Nanobody variants against a Holliday junction resolvase

An aspartate on one of the resolvase's strands was the most distinctive residue of this site, an acidic spot among hydrophobic side chains and arginines. The starting binder, a 113-residue nanobody, met it through CDR1. All structures and binding effects described here were computed, and none was measured.

Target sequence: MSTDKSIEIWDQVILGEPASKANSRRLVTIGGKPRVIKSKKALEYSKHFEQQARPPAEPITGDVKLAVTIWYATRRPDLDPSLIMDLLQKVGVIENDRQIKEIHAVHDLDKENPRAAIRITKLTAD

Starting nanobody: EVQLVESGGGVVQPGGSLRLSCVASRIISDIGAMAWYRQTPGNQRDWLATIDIGGITQYADSVKGRFTVSRDNAKNTVYLQMNSLRPEDTALYYCRDLFDGYWGQGTLVTVSS

This is the structural model for those sequences.
Amino acid sequence: MSTDKSIEIWDQVILGEPASKANSRRLVTIGGKPRVIKSKKALEYSKHFEQQARPPAEPITGDVKLAVTIWYATRRPDLDPSLIMDLLQKVGVIENDRQIKEIHAVHDLDKENPRAAIRITKLTAD
Amino acid sequence: EVQLVESGGGVVQPGGSLRLSCVASRIISDIGAMAWYRQTPGNQRDWLATIDIGGITQYADSVKGRFTVSRDNAKNTVYLQMNSLRPEDTALYYCRDLFDGYWGQGTLVTVSS
């Protein structure tokens, strides 16, 4: 764990409350076949995430650890960093969310300031 | 081990200003994203502000416009400039890395009415 403070670190706070991935999808029927689409909450969070994110000049490569604390506005949401993982790939912090080999996630509460603190650390290979 | 030392607290009249410092000690590399918190007796620590490694800042609504966070990476130091202080700003103030679990002793700010 001490080595996860290695050379390549990206971190940022993103304001807003993420939707869970389970609740970020709606099942609809198009052309007689089921399709999965994003919920309104997930679409709005994704837009705000993309507006706030400041990715590195190049995506971080290789295996990484994700540390995330999510402050939810209420106690009802389950801790679920998966939408954030998708968005980290989308905005170019990482190349692919399959790079994430370790996750340390914390559920917290802040009614006034829901947010996520996010850190990507490059893991040293063994 | 990461150690952070807060300083600059004191007694000030309402409307006054203070500048708090947070100096990283025993850190071998550059400090990452940092946050300021404060705590009153019997309450949880309240988040006030963050500054990321690139210098981008965010503030809780309660302090926006009155408090400014900044950093000097050459000195491994983060600052909290507090202006227009009010009695309700009286608290113990802490800095920390966003993900480290250690809390120092903090620095006390008292705004006397």
């Amino acid at each position: 764990m001490s080595t996860d403070k290695s050379i390549e670190i990206w971190d940022q706070v993103i304001l807003g409350e993420p939707a869970s991935k389970a609740n970020s999808r709606r099942l609809v029927t198009i052309g007689g076949k089921p399709r999965v689409i994003k919920s309104k909450k997930a679409l709005e969070y994704s837009k705000h995430f993309e507006q706030q994110a400041r990715p590195p000049a190049e995506p971080i490569t290789g295996d990484v650890k994700l540390a995330v604390t999510i402050w939810y506005a209420t106690r009802r949401p389950d801790l679920d960093p998966s939408l954030i993982m998708d968005l980290l790939q989308k905005v170019g912090v990482i190349e692919n969310d399959r790079q994430i080999k370790e996750i340390h996630a914390v559920h917290d509460l802040d009614k006034e300031n829901p947010r996520a603190a996010i850190r990507i650390t490059k893991l040293t290979a063994d | 081990e990461v150690q952070l030392v807060e300083s600059g607290g004191g007694v000030v009249q309402p409307g006054g200003s203070l500048r708090l410092s947070c100096v990283a000690s025993r850190i071998i590399s550059d400090i990452g994203a940092m946050a300021w918190y404060r705590q009153t007796p019997g309450n949880q620590r309240d988040w006030l502000a963050t500054i990321d490694i690139g210098g981008i800042t965010q503030y809780a609504d309660s302090v926006k416009g009155r408090f400014t966070v900044s950093r000097d990476n050459a000195k491994n130091t983060v600052y909290l400039q507090m202006n227009s202080l009010r009695p309700e700003d009286t608290a113990l103030y802490y800095c920390r890395d966003l993900f480290d679990g250690y809390w120092g002793q903090g620095t006390l700010v008292t705004v006397s009415s």

Numbering runs sequentially along each chain and follows no antibody scheme. Each variant added one mutation to the working design, the best nanobody up to that point, and was compared with it.

1. F99Q likely disfavored complex formation. Phe99 in CDR3 had rested against target Ala67, Ala117, Ile118 and Arg119, whereas the glutamine variant could not be placed reliably. A polar amide was probably a poor substitute for a broad ring on this largely nonpolar patch.

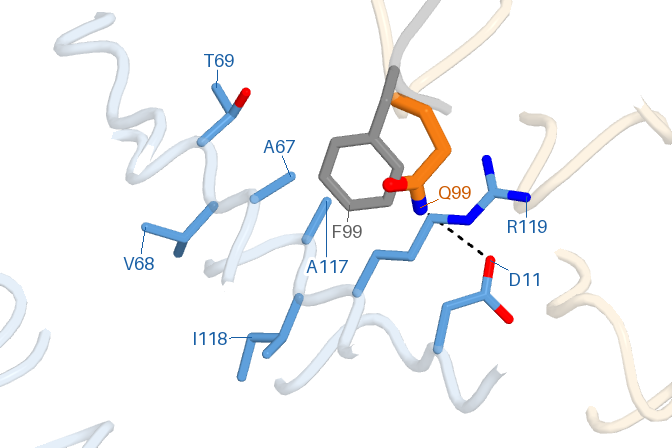
F99Q near target Ala67, Ala117, Ile118 and Arg119, with the old side chain gray, the new one orange and target residues blue. Dashes in these pictures mark polar contacts in a single prediction; the discussion ignores those that don't recur across predictions.

2. A33H was flagged as a possible affinity loss. Ala33 in CDR1 had lain against target Asp11 and hydrogen-bonded to it through the backbone. Histidine gave no dependable model of the complex, perhaps because its ring crowded this close approach.

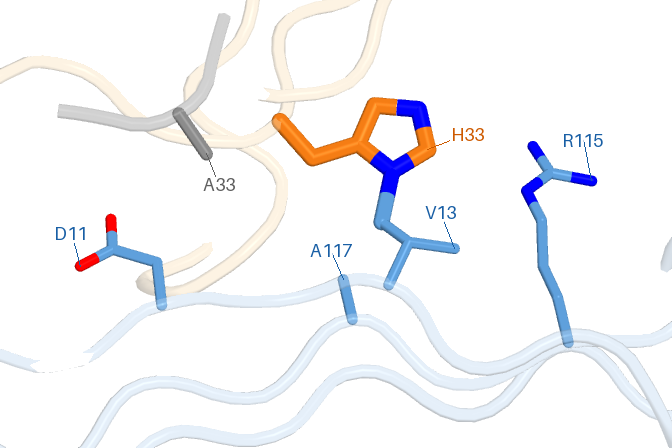
A33H with target Asp11, Val13, Arg115 and Ala117.

3. The binder bearing F99L was predicted to stick to the target less well than the working design. Leucine kept this CDR3 position hydrophobic, yet its binding mode was uncertain. Hydrophobicity alone seemed insufficient to replace the flat ring over target Ala67 and Ala117.

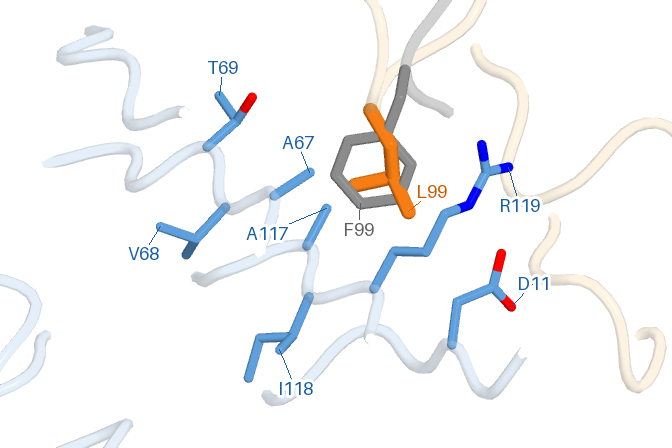
F99L with target Ala67, Ala117, Ile118 and Arg119.

4. With T50Y, modelled binding got worse. Thr50 in CDR2 had packed against target Val13, and no credible placement emerged with tyrosine. The space beside the valine may have been too tight for an aromatic ring.

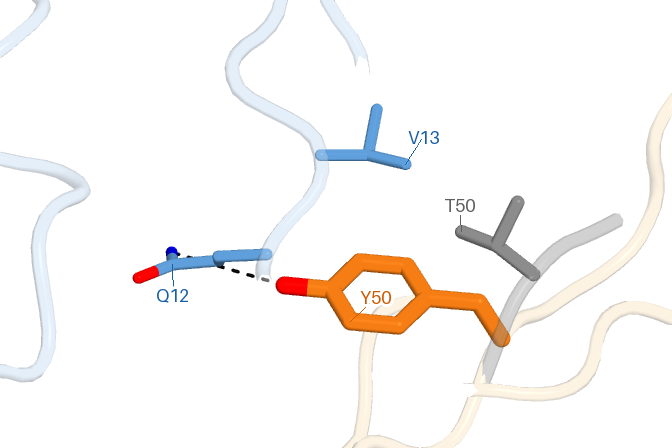
T50Y with target Gln12 and Val13.

5. Computationally, the binder carrying I56Y bound more favorably than the working design. Both isoleucine and tyrosine at this CDR2 position leaned on Arg54 in a target loop. The partner was unchanged, but an aromatic face can engage arginine through stacking and cation–π attraction, a plausible source of the gain. I56Y entered the working design.

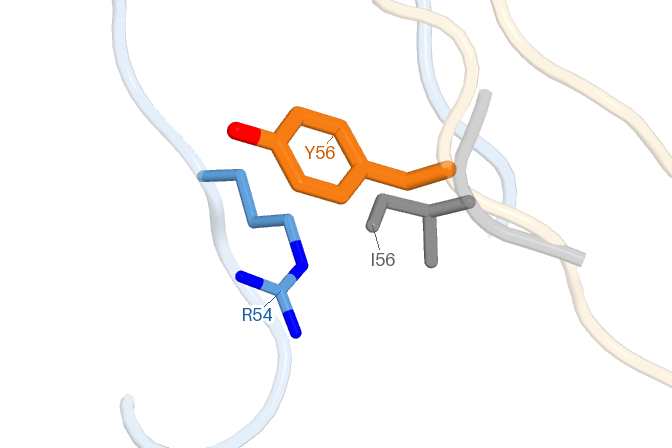
I56Y with target Arg54.

6. Y56D likely disfavored complex formation. Aspartate still packed against target Arg54 and added a salt bridge, while the binder's Tyr37 lost a hydrogen bond to target Arg115. An ion pair must pay for displacing water, and this one apparently did not make up for the missing ring and hydrogen bond. Tyr56 stayed.

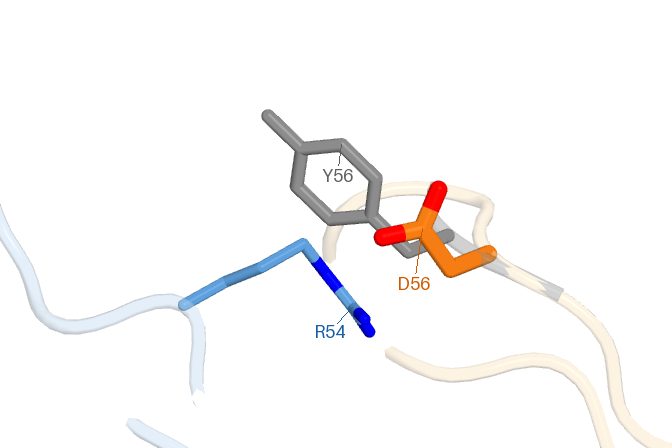
Y56D with target Arg54.

7. A33Q raised a flag for a possible loss of affinity. Glutamine preserved both the packing and the backbone hydrogen bond with target Asp11, reached target Gln12, and hydrogen-bonded to the backbone of target Ile118. These added contacts did not explain the decline, though fitting a longer polar side chain here may have carried a cost.

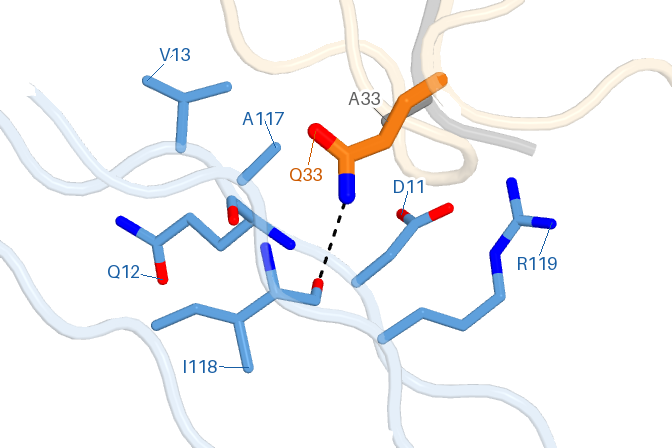
A33Q with target Asp11, Gln12 and Ile118.

8. The binder bearing I53P was expected to hold the target more weakly than the working design. Ile53 in CDR2 had packed on target Ile9 and Asp11 and made a backbone hydrogen bond to Asp11. With proline, which lacks a backbone NH, the nanobody shifted and this position only grazed target Gln12. The binder's Ala33 also lost its hydrogen bond to Asp11, suggesting that the two loops depended on each other for alignment.

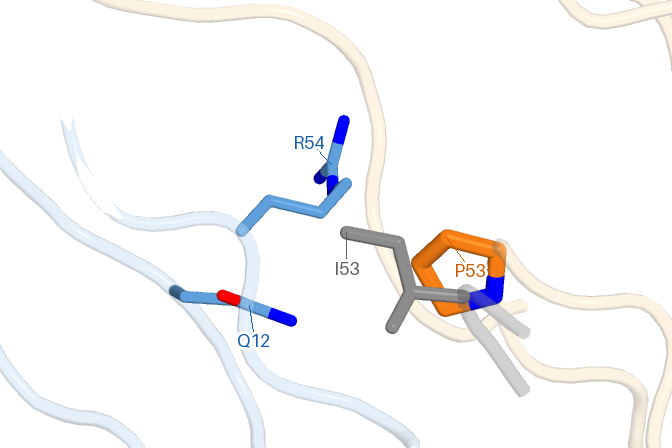
I53P with target Gln12 and Arg54, the old binder laid onto the new pose.

9. For L98K, predicted binding got much worse. Leu98 in CDR3 had covered target Ala117, and the lysine variant had no trustworthy bound arrangement. A positive charge was probably unwelcome on a nonpolar spot near target Arg115 and Arg119.

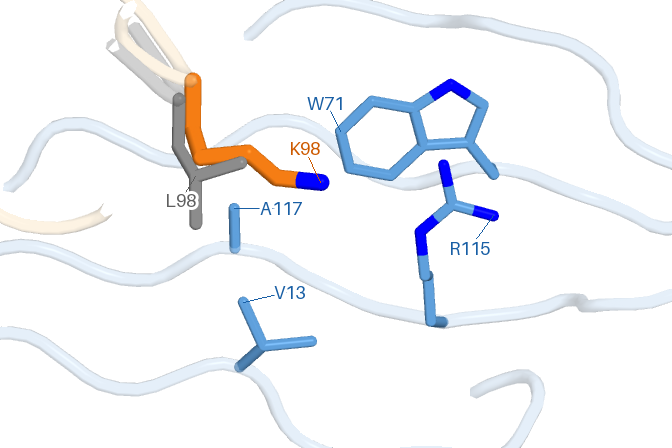
L98K with target Val13, Trp71, Arg115 and Ala117.

10. In the computations, the binder carrying D52K bound far less favorably than the working design. Asp52 in CDR2 had only brushed target Asp11 and Gln12. Lysine might have complemented the target's aspartate, but no reliable complex resulted, so its length may have mattered more than its charge.

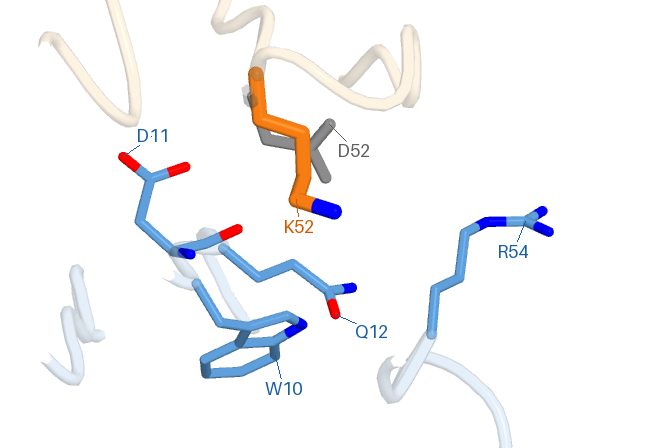
D52K with target Asp11 and Gln12, the variant laid onto the earlier design's pose.

11. G32E likely disfavored complex formation by a wide margin. Gly32 in CDR1 had made only glancing contact with target Asp11 and Arg119, and glutamate left the binding mode unresolved. Crowding, repulsion from Asp11 or the loss of a backbone shape that suits glycine could each have contributed.

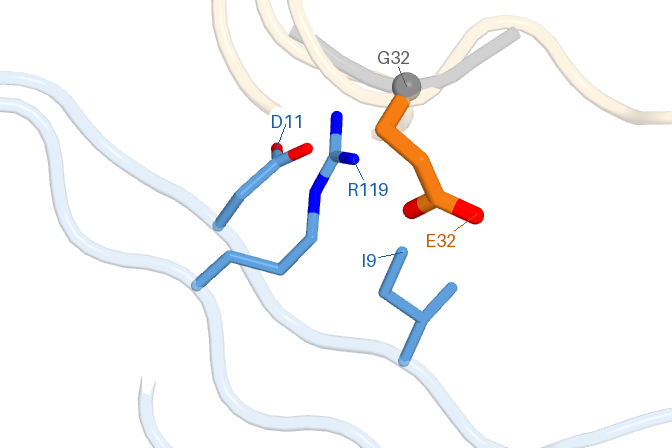
G32E with target Ile9, Asp11 and Arg119, the variant laid onto the earlier design's pose.

12. D52S was flagged as a possible large affinity gain. Serine skimmed target Asp11 and Gln12 just as aspartate had, and the binder's Gln58 even lost its hydrogen bond to the backbone of target Val13, so the contacts did not account for the gain. A small neutral residue may have relieved repulsion from Asp11 without adding lysine's bulk. D52S was carried forward alongside I56Y.

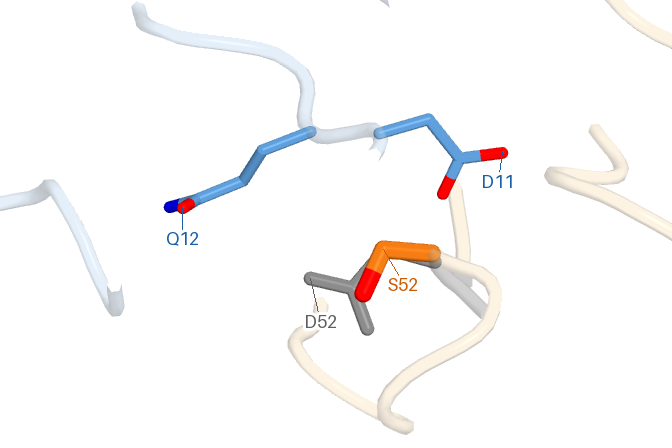
D52S with target Asp11 and Gln12.

13. The binder bearing Q58D was predicted to stick less well than the working design. Gln58 in CDR2 had packed on target Val13 and Leu15 and hydrogen-bonded to target Gln52, while aspartate kept only the Leu15 contact. Elsewhere, the binder's Asp97 gained a salt bridge to target Arg119, its Leu98 reached target Val13 and its Phe99 reached target Val68. These gains apparently did not offset a charge beside hydrophobic side chains.

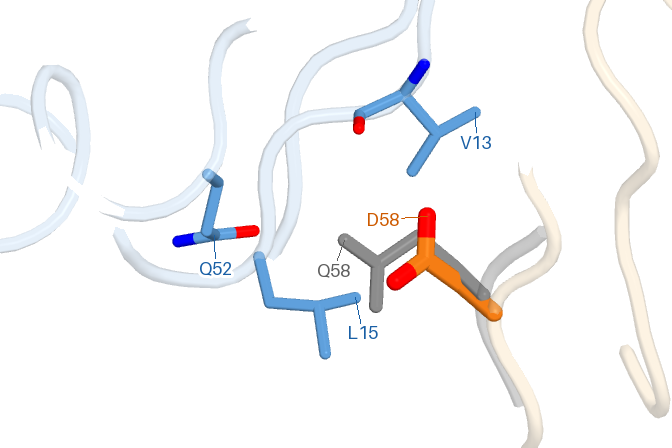
Q58D with target Val13, Leu15 and Gln52.

14. When it came to F99M, computed binding got much worse. In the working design, the binder's Phe99 now touched target Asp11 as well as Ala67, Ala117, Ile118 and Arg119. Flexible methionine, like glutamine and leucine, yielded no convincing placement, which pointed to a need for the rigid aromatic ring.

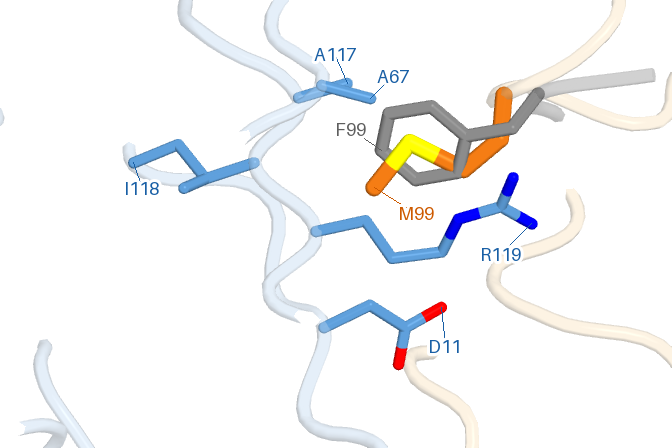
F99M with target Asp11, Ala67, Ala117, Ile118 and Arg119.

15. Computationally, the binder carrying A33N bound far less favorably than the working design. Alanine's packing and backbone hydrogen bond with target Asp11 gave way to faint contacts with target Asp11, Gln12, Val13, Ile118 and Arg119. As with histidine and glutamine, a larger side chain seemed to fit poorly at this CDR1 position.

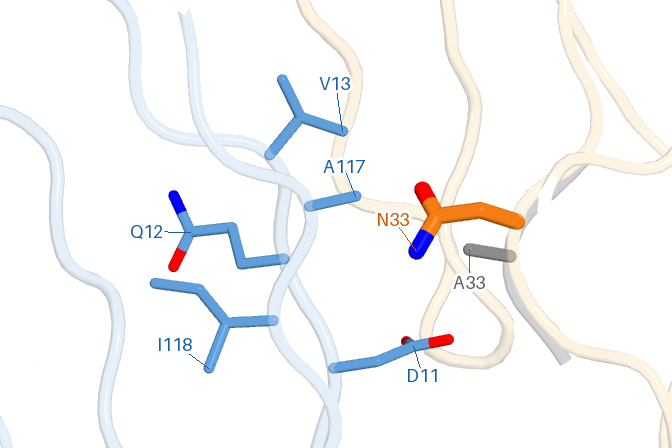
A33N with target Asp11, Gln12, Val13, Ala117 and Ile118.

16. S52T likely disfavored complex formation strongly. Threonine pressed on target Gln12, where serine had made light contact. The binder's Ile53 lost its backbone hydrogen bond to target Asp11, and its Gln58 left target Leu15 while regaining the bond to the Val13 backbone. Binder Asp97 and Phe99 picked up target Arg119 and Val68, respectively. The extra methyl group may have been enough to nudge CDR2 out of alignment.

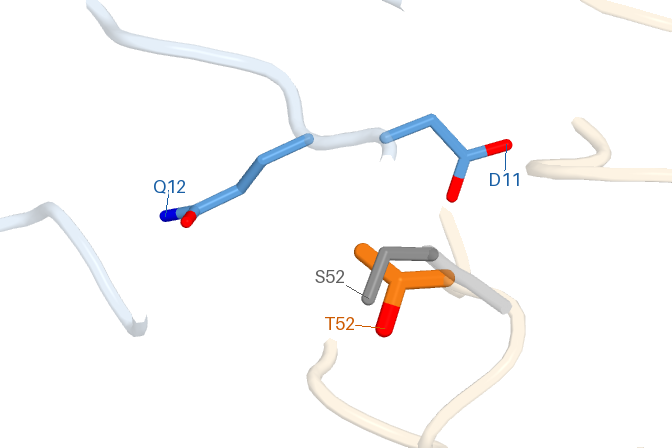
S52T with target Asp11 and Gln12.

17. A33P drew a flag for a possible large affinity loss. No reliable complex was obtained to compare with alanine's close fit against target Asp11. Proline adds bulk, restricts the backbone and cannot donate a backbone hydrogen bond, any of which could have disrupted this CDR1 contact.

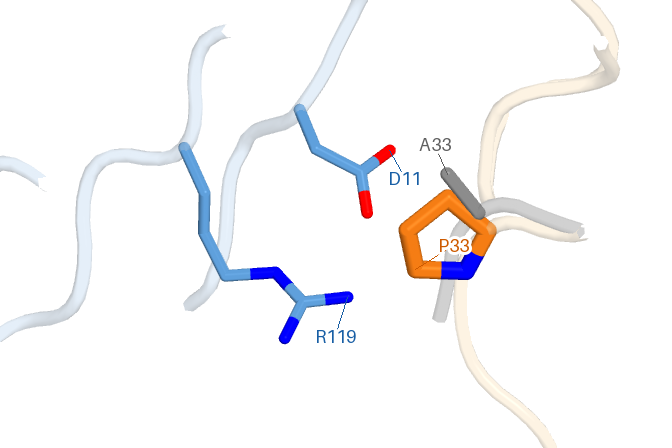
A33P with target Asp11 and Arg119, the variant laid onto the earlier design's pose.

18. The binder bearing Q58A was predicted to stick better than the working design. Alanine gave up the hydrogen bond to target Gln52 but, unlike aspartate, kept the packing on both target Val13 and Leu15. A small nonpolar group probably suited this surface better than an amide or a charge. Q58A joined the working design.

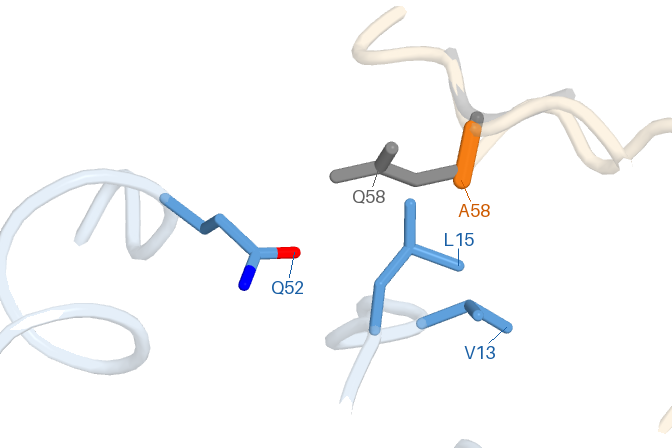
Q58A with target Val13, Leu15 and Gln52.

19. With D100E, modelled binding stayed about where it was. Aspartate and glutamate at this CDR3 position both formed a salt bridge with target Arg119, whose flexible side chain could presumably accommodate either length. Asp100 was retained.

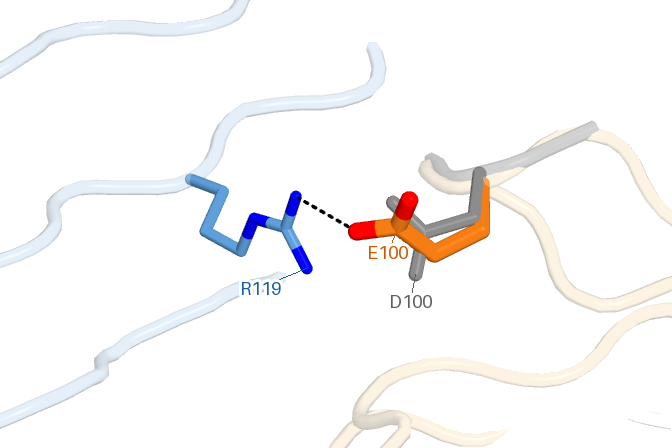
D100E with target Arg119.

The best design overall was the variant from paragraph 18, carrying D52S, I56Y and Q58A, all in CDR2. It was predicted to bind far better than the starting nanobody, and its interface was modelled with confidence.

Final nanobody: EVQLVESGGGVVQPGGSLRLSCVASRIISDIGAMAWYRQTPGNQRDWLATISIGGYTAYADSVKGRFTVSRDNAKNTVYLQMNSLRPEDTALYYCRDLFDGYWGQGTLVTVSS

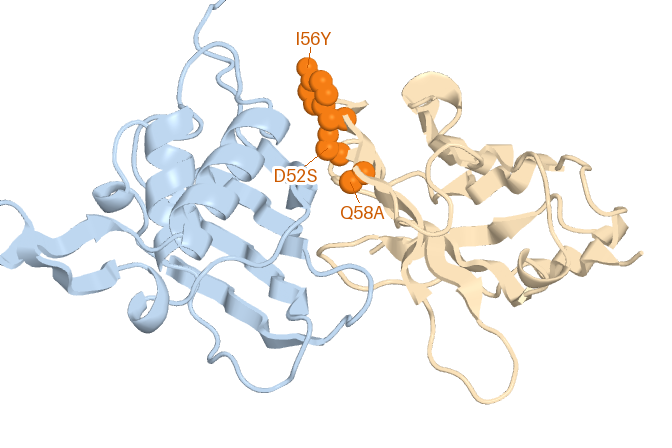
The whole final complex, with the target pale blue, the binder pale orange and side chains that differ from the start shown as orange spheres.

The predictions favored a binder that held target Asp11 through backbone hydrogen bonds from Ala33 and Ile53, with small neighbors at binder positions 32 and 52, glycine and serine respectively. They favored hydrophobic cover for the strands: binder Phe99 over target Ala67 and Ala117 to Arg119, Leu98 on target Ala117, and compact Thr50 and Ala58 at target Val13, with Ala58 also meeting Leu15. Among the target's arginines, Arg54 was best served by a tyrosine at binder position 56, while Arg119 accepted either acidic residue at binder position 100. Framework Trp47 lay against target Leu15, Asn113 and Arg115, and framework Asp61 made a backbone hydrogen bond with target Asn113, though neither was varied.

In the binder, the predictions argued against larger side chains at 32, 33, 50 and 52, proline at 33 or 53, nonaromatic replacements at 99, and the charges tried at 52, 56, 58 and 98. They favored a close, undisturbed fit along the target's strands over extra hydrogen bonds or salt bridges.